# A nanobody against an HD domain-containing protein

Target, an HD domain-containing protein from Pseudomonadota: MAGKRKGLTFDPELLYIAAMFHDYGLTASYGESHLRYEVDGANAARDFLRSHGISEADGQSVWLAIALHTTNGISPHLYPIAALLAEGANMDLVGAGYDDFTAAQRSAVETVYPRPPQFAEGFLQALYDSLKHRPETTQGTGLADVMAYKDPGFRRRDFSNLMRKSRWAVGQ

Starting nanobody (VHH): QVQLVESGGGLVQVGGSLRLSCVVSGSVYGPMKEGWYRQAPGKRREMVADIFGPVFTKYAGSVKGRFTISRDNAKKTSYLQMNNVKPEDTGVYYCRLETMKLYWGQGTQVTVSS

The two are predicted to dock like this:
């Protein structure tokens, strides 16, 4: 594996670990967390890598790839692991970039992330159930759409409204 | 309607072997971490083994080298292979599935006799 990363400028084993942990922050272990789930998963992956003697630099590379994997428009401009992880998460949902992973890597990830029937609605409900205790962590992300879809009382943060009603706007 | 059904418990002699199985039925979404926990009379339920993915396993120190957790993804089944059992392994064994929700089986009794 190390010899094959020369042409792609990334470590495939680090990408594999990133892919395995990218949604780990959605597990029930984080039912009392108020961090973004991406951060919880990134922390778990970094802790795993540290416990296996992986360098802090490589651990941080995986941490950042996971933390930003849902951040459209930024992840593609980072380093290859971060870009490929974001593309792999899209491939999992919509099939983009399928050929950038080996068959073994895809199979190992699918072992952990199965695809039952009627996946879209079931997954959206599971996302809501996992995140409804920390709705503030979804603001400014696509997960706010899931919150709004499932909870009529959810209100999106509106930056323009914050600007217009800020303490700096008093007397304007 | 996710259900976990354990099987394979029973009486086993000290130094013997037993294999527990846990079948998962129903639709599961998100990441899947499976495990086995046990509870002896008068004690807390304690972790025995966890598995996340094909190679990410963790064991309680008291069972390392004797017990092995594994998974057959096609059968939606996890296994706990218990070798060289000791009297302190006696208890009710529960399978645990951690996804976006937490699920427990009803438990299966393992009794180690001398």
């Amino acid at each position: 594996m190390a010899g094959k990363r020369k042409g792609l400028t990334f470590d495939p084993e680090l990408l594999y670990i990133a892919a395995m942990f990218h949604d780990y922050g959605l597990t029930a272990s984080y039912g009392e967390s108020h961090l973004r789930y991406e951060v919880d998963g990134a922390n778990a992956a970094r802790d795993f890598l540290r416990s296996h003697g992986i360098s802090e630099a490589d651990g941080q590379s995986v941490w950042l790839a996971i933390a930003l994997h849902t951040t459209n428009g930024i992840s593609p401009h980072l380093y290859p692991i971060a870009a490929l992880l974001a593309e792999g998460a899209n491939m999992d949902l919509v099939g983009a970039g399928y050929d950038d992973f080996t068959a073994a890597q895809r199979s190992a990830v699918e072992t952990v992330y199965p695809r039952p029937p009627q996946f879209a609605e079931g997954f959206l409900q599971a996302l809501y159930d996992s995140l409804k205790h920390r709705p503030e962590t979804t603001q400014g992300t696509g997960l706010a759409d899931v919150m709004a879809y499932k909870d009529p009382g959810f209100r999106r943060r509106d930056f323009s409204n914050l600007m217009r009603k800020s303490r700096w706007a008093v007397g304007q | 309607q996710v259900q976990l059904v354990e099987s394979g418990g029973g009486l086993v002699q000290v130094g013997g072997s037993l294999r527990l199985s846990c079948v998962v039925s129903g639709s599961v979404y998100g990441p899947m971490k499976e495990g086995w926990y046990r509870q002896a009379p008068g004690k807390r339920r304690e972790m025995v083994a966890d598995i996340f993915g094909p190679v990410f396993t963790k064991y309680a120190g008291s069972v390392k080298g004797r017990f092995t957790i594994s998974r057959d993804n096609a059968k939606k089944t996890s296994y706990l292979q218990m070798n060289n059992v000791k009297p302190e392994d006696t208890g009710v064994y529960y399978c645990r599935l951690e996804t976006m929700k937490l699920y427990w089986g009803q438990g299966t009794q393992v009794t180690v006799s001398s």

The site was mostly helical. The nanobody's CDR2 lay against target M20, F21, Y24 and F48, while CDR1 and CDR3 reached the helix carrying F123 and A126. CDR3 also met the target's T27–S29 loop. Numbering is sequential along each chain, with no antibody scheme.

All structures and binding effects here are model predictions, so experiments might disagree. Each step was compared with the parent, meaning the best design up to that point. Substitutions always refer to the nanobody.

## The CDR1 turn and nearby loops

Step 1 was S27I/G30M/P31F. Binder S27 had grazed target P116, G30 had brushed V112–P114 and F123, and P31 had rested on D23, T27 and Y113. The variant ranked lower and could not be placed reliably. Larger side chains may have crowded the turn, though no single substitution could be blamed.

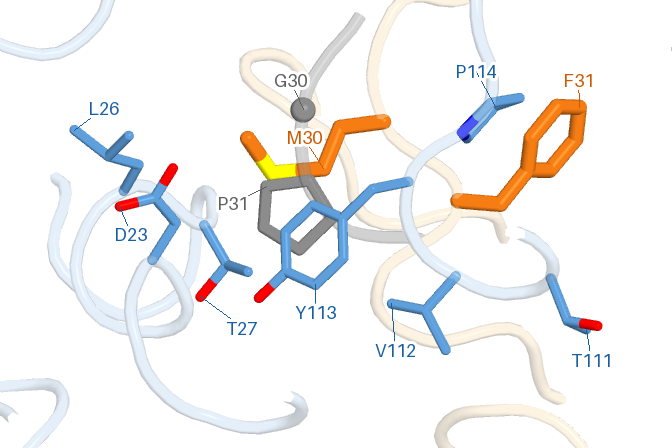
P31F and G30M overlaid on the parent's pose near target D23, T27 and V112–P114, with old side chains gray, new ones orange and target residues blue. The close-ups each come from a single predicted structure, whose polar contacts are dashed; the text counts only contacts that most of the models share.

Step 2, G30K/P54L/T99V, changed the same glycine, a proline lying on target A108, and a threonine whose backbone hydrogen-bonded to target A28. Computed binding went down sharply. With no dependable pose the cause stayed open, although replacing glycine and proline can reshape loops.

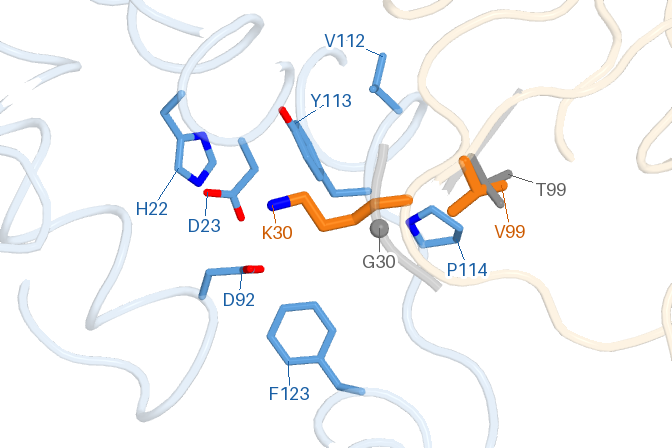
G30K and T99V overlaid on the parent's pose, with target D23, D92 and V112–P114.

## CDR2 and the polar loop

Step 3 combined F56I/E98D/T99S. Binder F56 had covered target M20 and F48, E98 had hydrogen-bonded along T27–S29, and T99 had made its backbone bond to A28. This ranked higher and became the parent. I56 added target F21 to its contacts, and binder P54 now met Y16. D98 kept the bonds to A28 and S29 but lost the one to T27, while S99 preserved the backbone pairing. A branched aliphatic and a shorter acid may each have fitted better, but their effects were not separated.

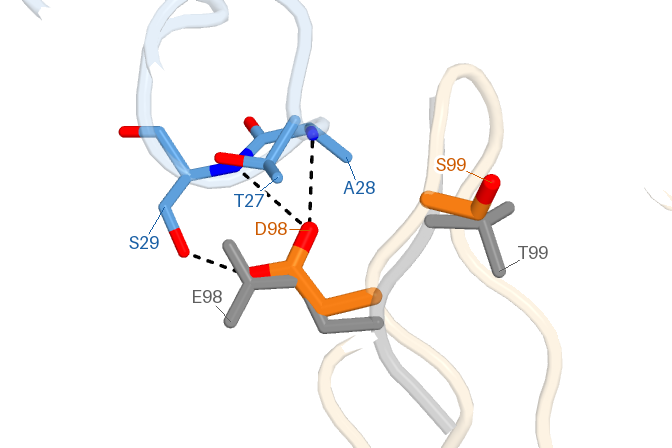
E98D and T99S beside target T27, A28 and S29.

In step 4, F52L/V55G, the phenylalanine had sat on target M20, F21 and Y24, and the valine had no lasting contact. The pair was predicted to be advantageous and was kept. L52 held the same partners, and G55 skimmed F48. Binder P54 traded packing on target Y16 for a backbone hydrogen bond, and I56 gained Y16 and I17, although D98 stopped packing on A28 and K101 on D129. A smaller side chain and a flexible glycine plausibly let CDR2 settle against the helix.

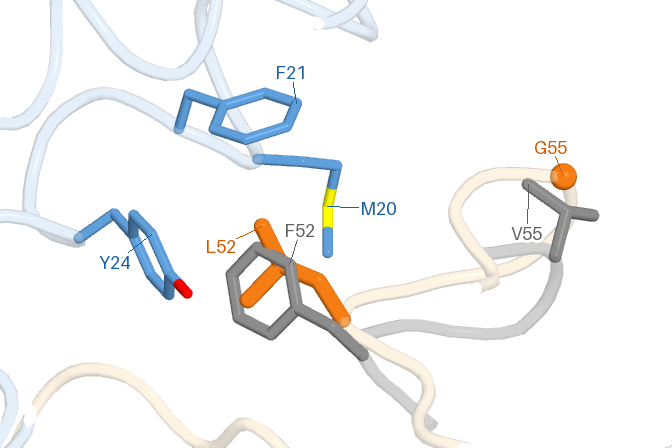
F52L and V55G with target M20, F21 and Y24.

## CDR1 and CDR3 along the helices

Step 5 introduced Y29V/P31L/G53D. Binder Y29 had lain across target F119, G122, F123 and A126, P31 had touched D23, Y24, L26 and T27, and G53 had been just within reach of Y16 and M20. The result was far inferior by the score, and its pose was uncertain. Losing the ring, freeing the turn or putting charge beside a hydrophobic patch could each have contributed.

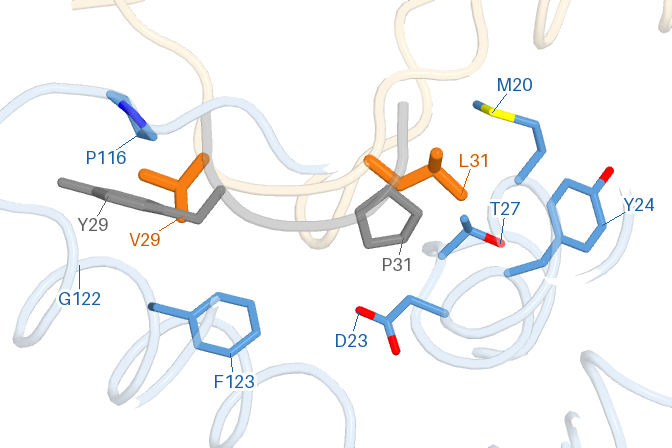
Y29V and P31L among target D23, Y24, T27, G122 and F123.

Step 6 tried M100W/K101L. The methionine had nestled among target L26, F123, A126, L127 and S130, while the lysine by then only grazed A28. This ranked much lower, without a trustworthy pose. A rigid indole may have been too large for a recess that suited flexible methionine, but the leucine could not be cleared.

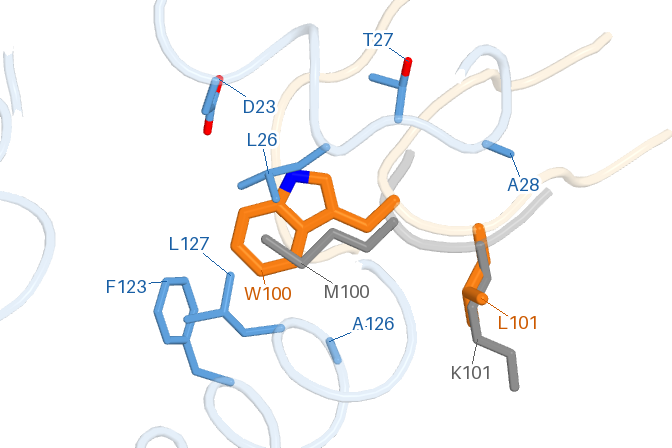
M100W and K101L near target L26, A28, F123, A126 and L127.

Step 7 made K101Y alone, replacing that lightly engaged lysine. Computed binding went up, and the tyrosine was carried forward. It packed on target A126 and D129 and hydrogen-bonded to D129. The ring probably supplied surface against the helix while the hydroxyl satisfied the acid, which suggested that a positive charge was unnecessary there.

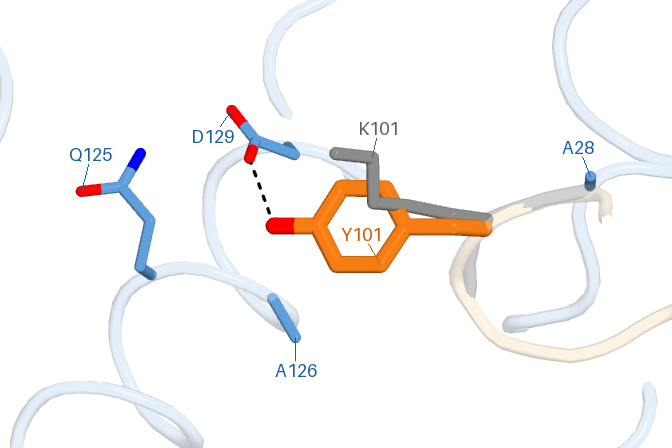
K101Y with target A28, Q125, A126 and D129.

Step 8, R96N, altered an arginine that had only marginal contact with target S29. It was predicted to be severely damaging. N96 made no persistent contact, and binder M100 lost target S130. These small changes hardly explained the drop; perhaps the arginine supported CDR3's shape or complemented nearby acids.

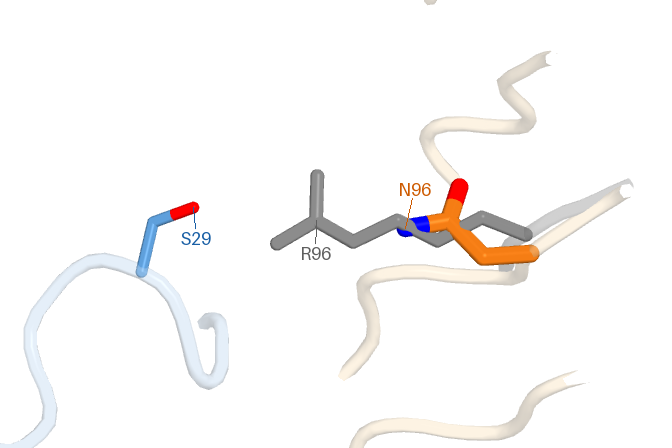
R96N near target S29.

Step 9 was P31V, at the proline seated on target D23, Y24, L26 and T27. The variant ranked far lower. Valine kept those contacts except L26, while binder Y29 lost A126 and M100 lost S130. Since valine is similar in size, the likely loss was proline's backbone restraint or ring shape, which would also fit the earlier variants containing phenylalanine or leucine here.

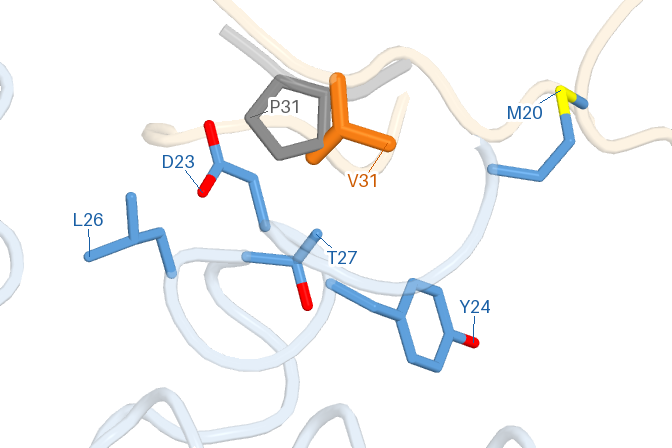
P31V against target D23, Y24, L26 and T27.

Step 10 paired P31S/I56V, changing that proline and the isoleucine that spanned target Y16, I17, M20, F21 and F48. Computed binding fell steeply, and no convincing pose emerged. Proline's loss might have been enough, though the shorter valine could also have covered less of its patch.

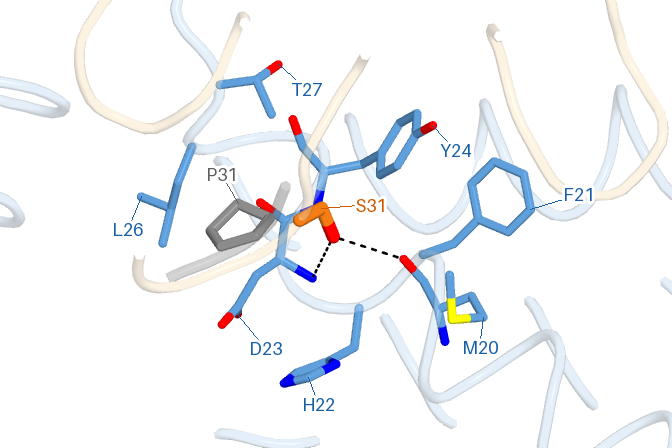
P31S near target D23, Y24, L26 and T27.

## Around target Y24 and S29

In step 11, D98Q, the aspartate had hydrogen-bonded to target S29 and to the backbone of A28 and S29. The substitution was inferior by the score. Glutamine bonded to T27 and S29 but lost the backbone bonds, and binder M100 left S130. The original glutamate had also made those backbone bonds, so a carboxylate seemed better suited to accepting them than an amide.

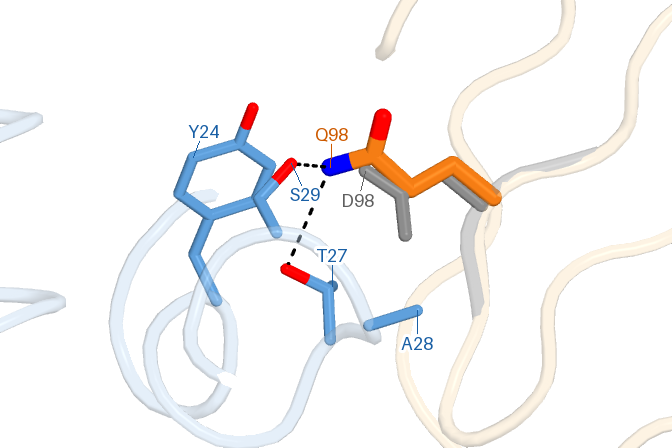
D98Q beside target Y24 and T27–S29.

Step 12 brought in K33L/E34M/T57I. Binder K33 had packed on target Y24 and hydrogen-bonded to it, whereas E34 and T57 had no consistent target contacts. The trio ranked higher and became the parent. L33 still lay on Y24 without the hydrogen bond, M34 and I57 stayed clear of the target, and binder P31 lost Y24. The contacts offered no clear explanation. Leucine may have spared the cost of partly burying a charge, or the other substitutions may have steadied the nanobody.

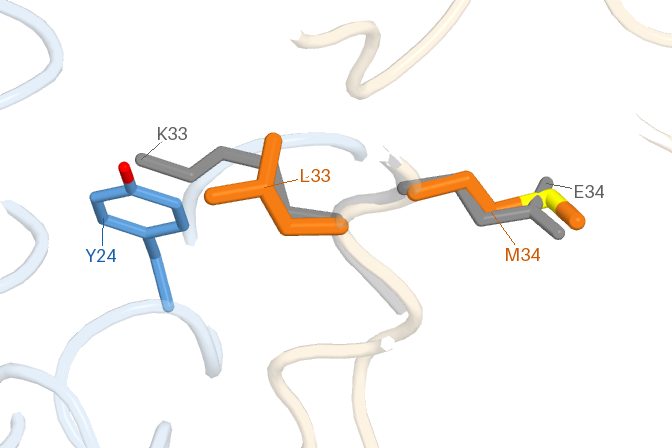
K33L and E34M with target Y24.

Step 13, L52M, replaced the leucine on target M20, F21 and Y24. Computed binding went down. Methionine reached the same residues, and binder M100 exchanged packing on S130 for a backbone hydrogen bond. Phenylalanine, leucine and methionine all had the same partners at position 52, so any preference probably lay in shape and flexibility.

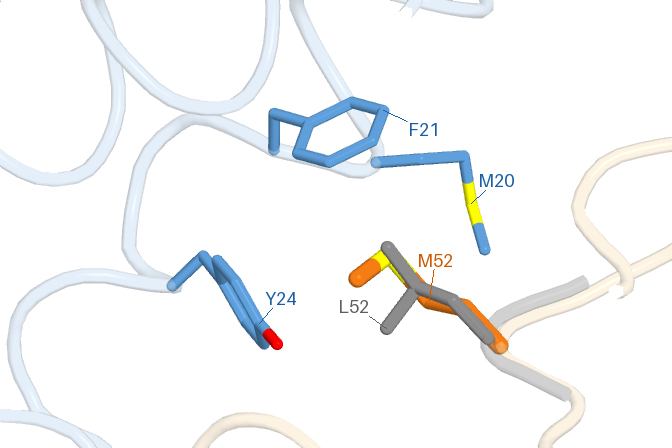
L52M against target M20, F21 and Y24.

## The hydrophobic patches

Step 14 was Y29K, at the tyrosine covering target F119, G122, F123 and A126. It was predicted to be highly damaging. Lysine retained F119 and F123 and formed a salt bridge with target D92, but it also approached the like-charged R115, and binder M100 lost S130. The ion pair apparently could not offset that repulsion and the loss of a flat ring over the helix.

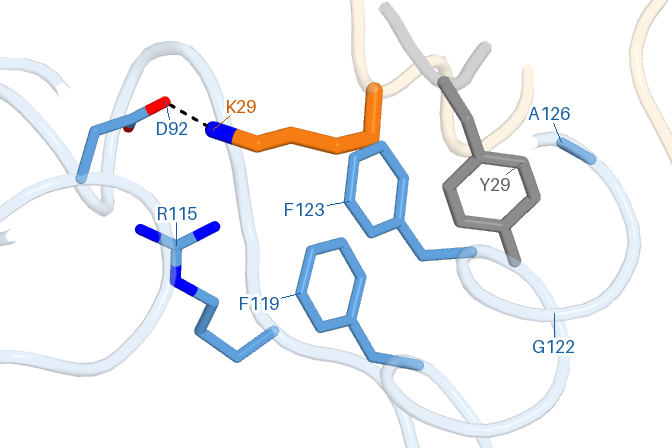
Y29K among target D92, R115, F119, G122, F123 and A126.

Step 15, Y29F/M100S, changed that tyrosine and the methionine lodged among target L26, F123, A126, L127 and S130. It ranked lower. F29 stayed on the helix, gaining P116 and losing A126, while S100 touched only A126. Binder Y101 also lost A126, and D98 regained packing on A28. The vacated methionine recess was the likelier cause, although the missing hydroxyl was not tested alone.

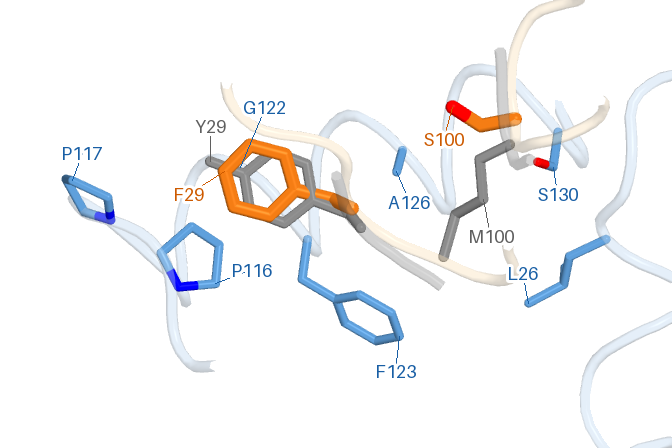
Y29F and M100S with target L26, P116, F123, A126 and S130.

Step 16 made I56D, where isoleucine had bridged target Y16, I17, M20, F21 and F48. The variant was much inferior by the score. Aspartate kept only F48, binder P54 lost its bond to Y16, and M100 lost S130, though D98 gained packing on A28 and S29. A short, charged group was probably a poor match for this oily surface.

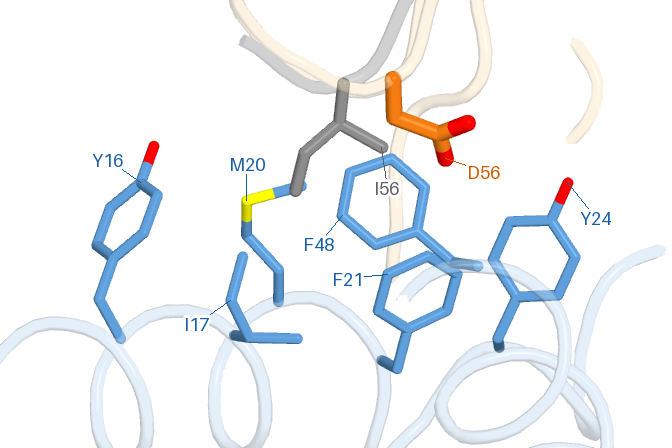
I56D beside target Y16, I17, M20, F21 and F48.

## The interface as a whole

The best design came from step 12 and carried K33L/E34M/F52L/V55G/F56I/T57I/E98D/T99S/K101Y. It ranked far higher than the start, with a confidently predicted interface.

Final nanobody: QVQLVESGGGLVQVGGSLRLSCVVSGSVYGPMLMGWYRQAPGKRREMVADILGPGIIKYAGSVKGRFTISRDNAKKTSYLQMNNVKPEDTGVYYCRLDSMYLYWGQGTQVTVSS

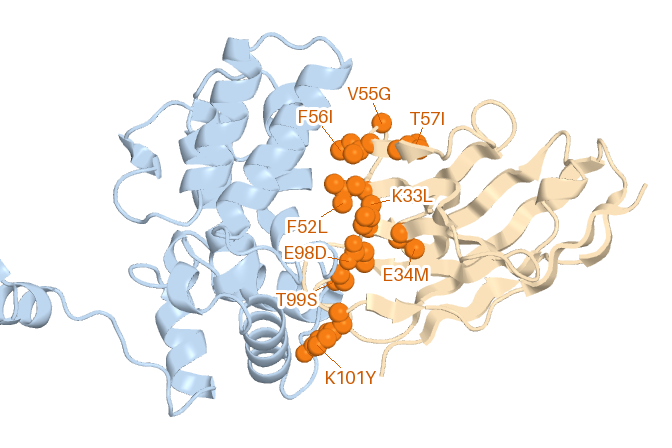
The final complex, with the target pale blue, the nanobody pale orange and side chains that differ from the start as orange spheres.

The predictions favored nonpolar coverage of both helical patches. On one side, binder L52 and I56 covered target M20 and F21, with L33 on Y24 and the P54 backbone bonded to Y16. On the other, the ring of binder Y29 lay over G122 and F123, flexible M100 filled the recess by L26 and L127, and Y101 hydrogen-bonded to D129. At the target's A28–S29 loop, they favored a carboxylate at binder 98 and backbone pairing from 99.

They also favored keeping binder P31 and R96, despite the arginine's slight contact. The substitutions to avoid were lysine at 29, aspartate at 56, methionine at 52 and glutamine at 98. Replacing G30, or making position 100 much larger or smaller, also looked risky, though those changes were tested only in combinations.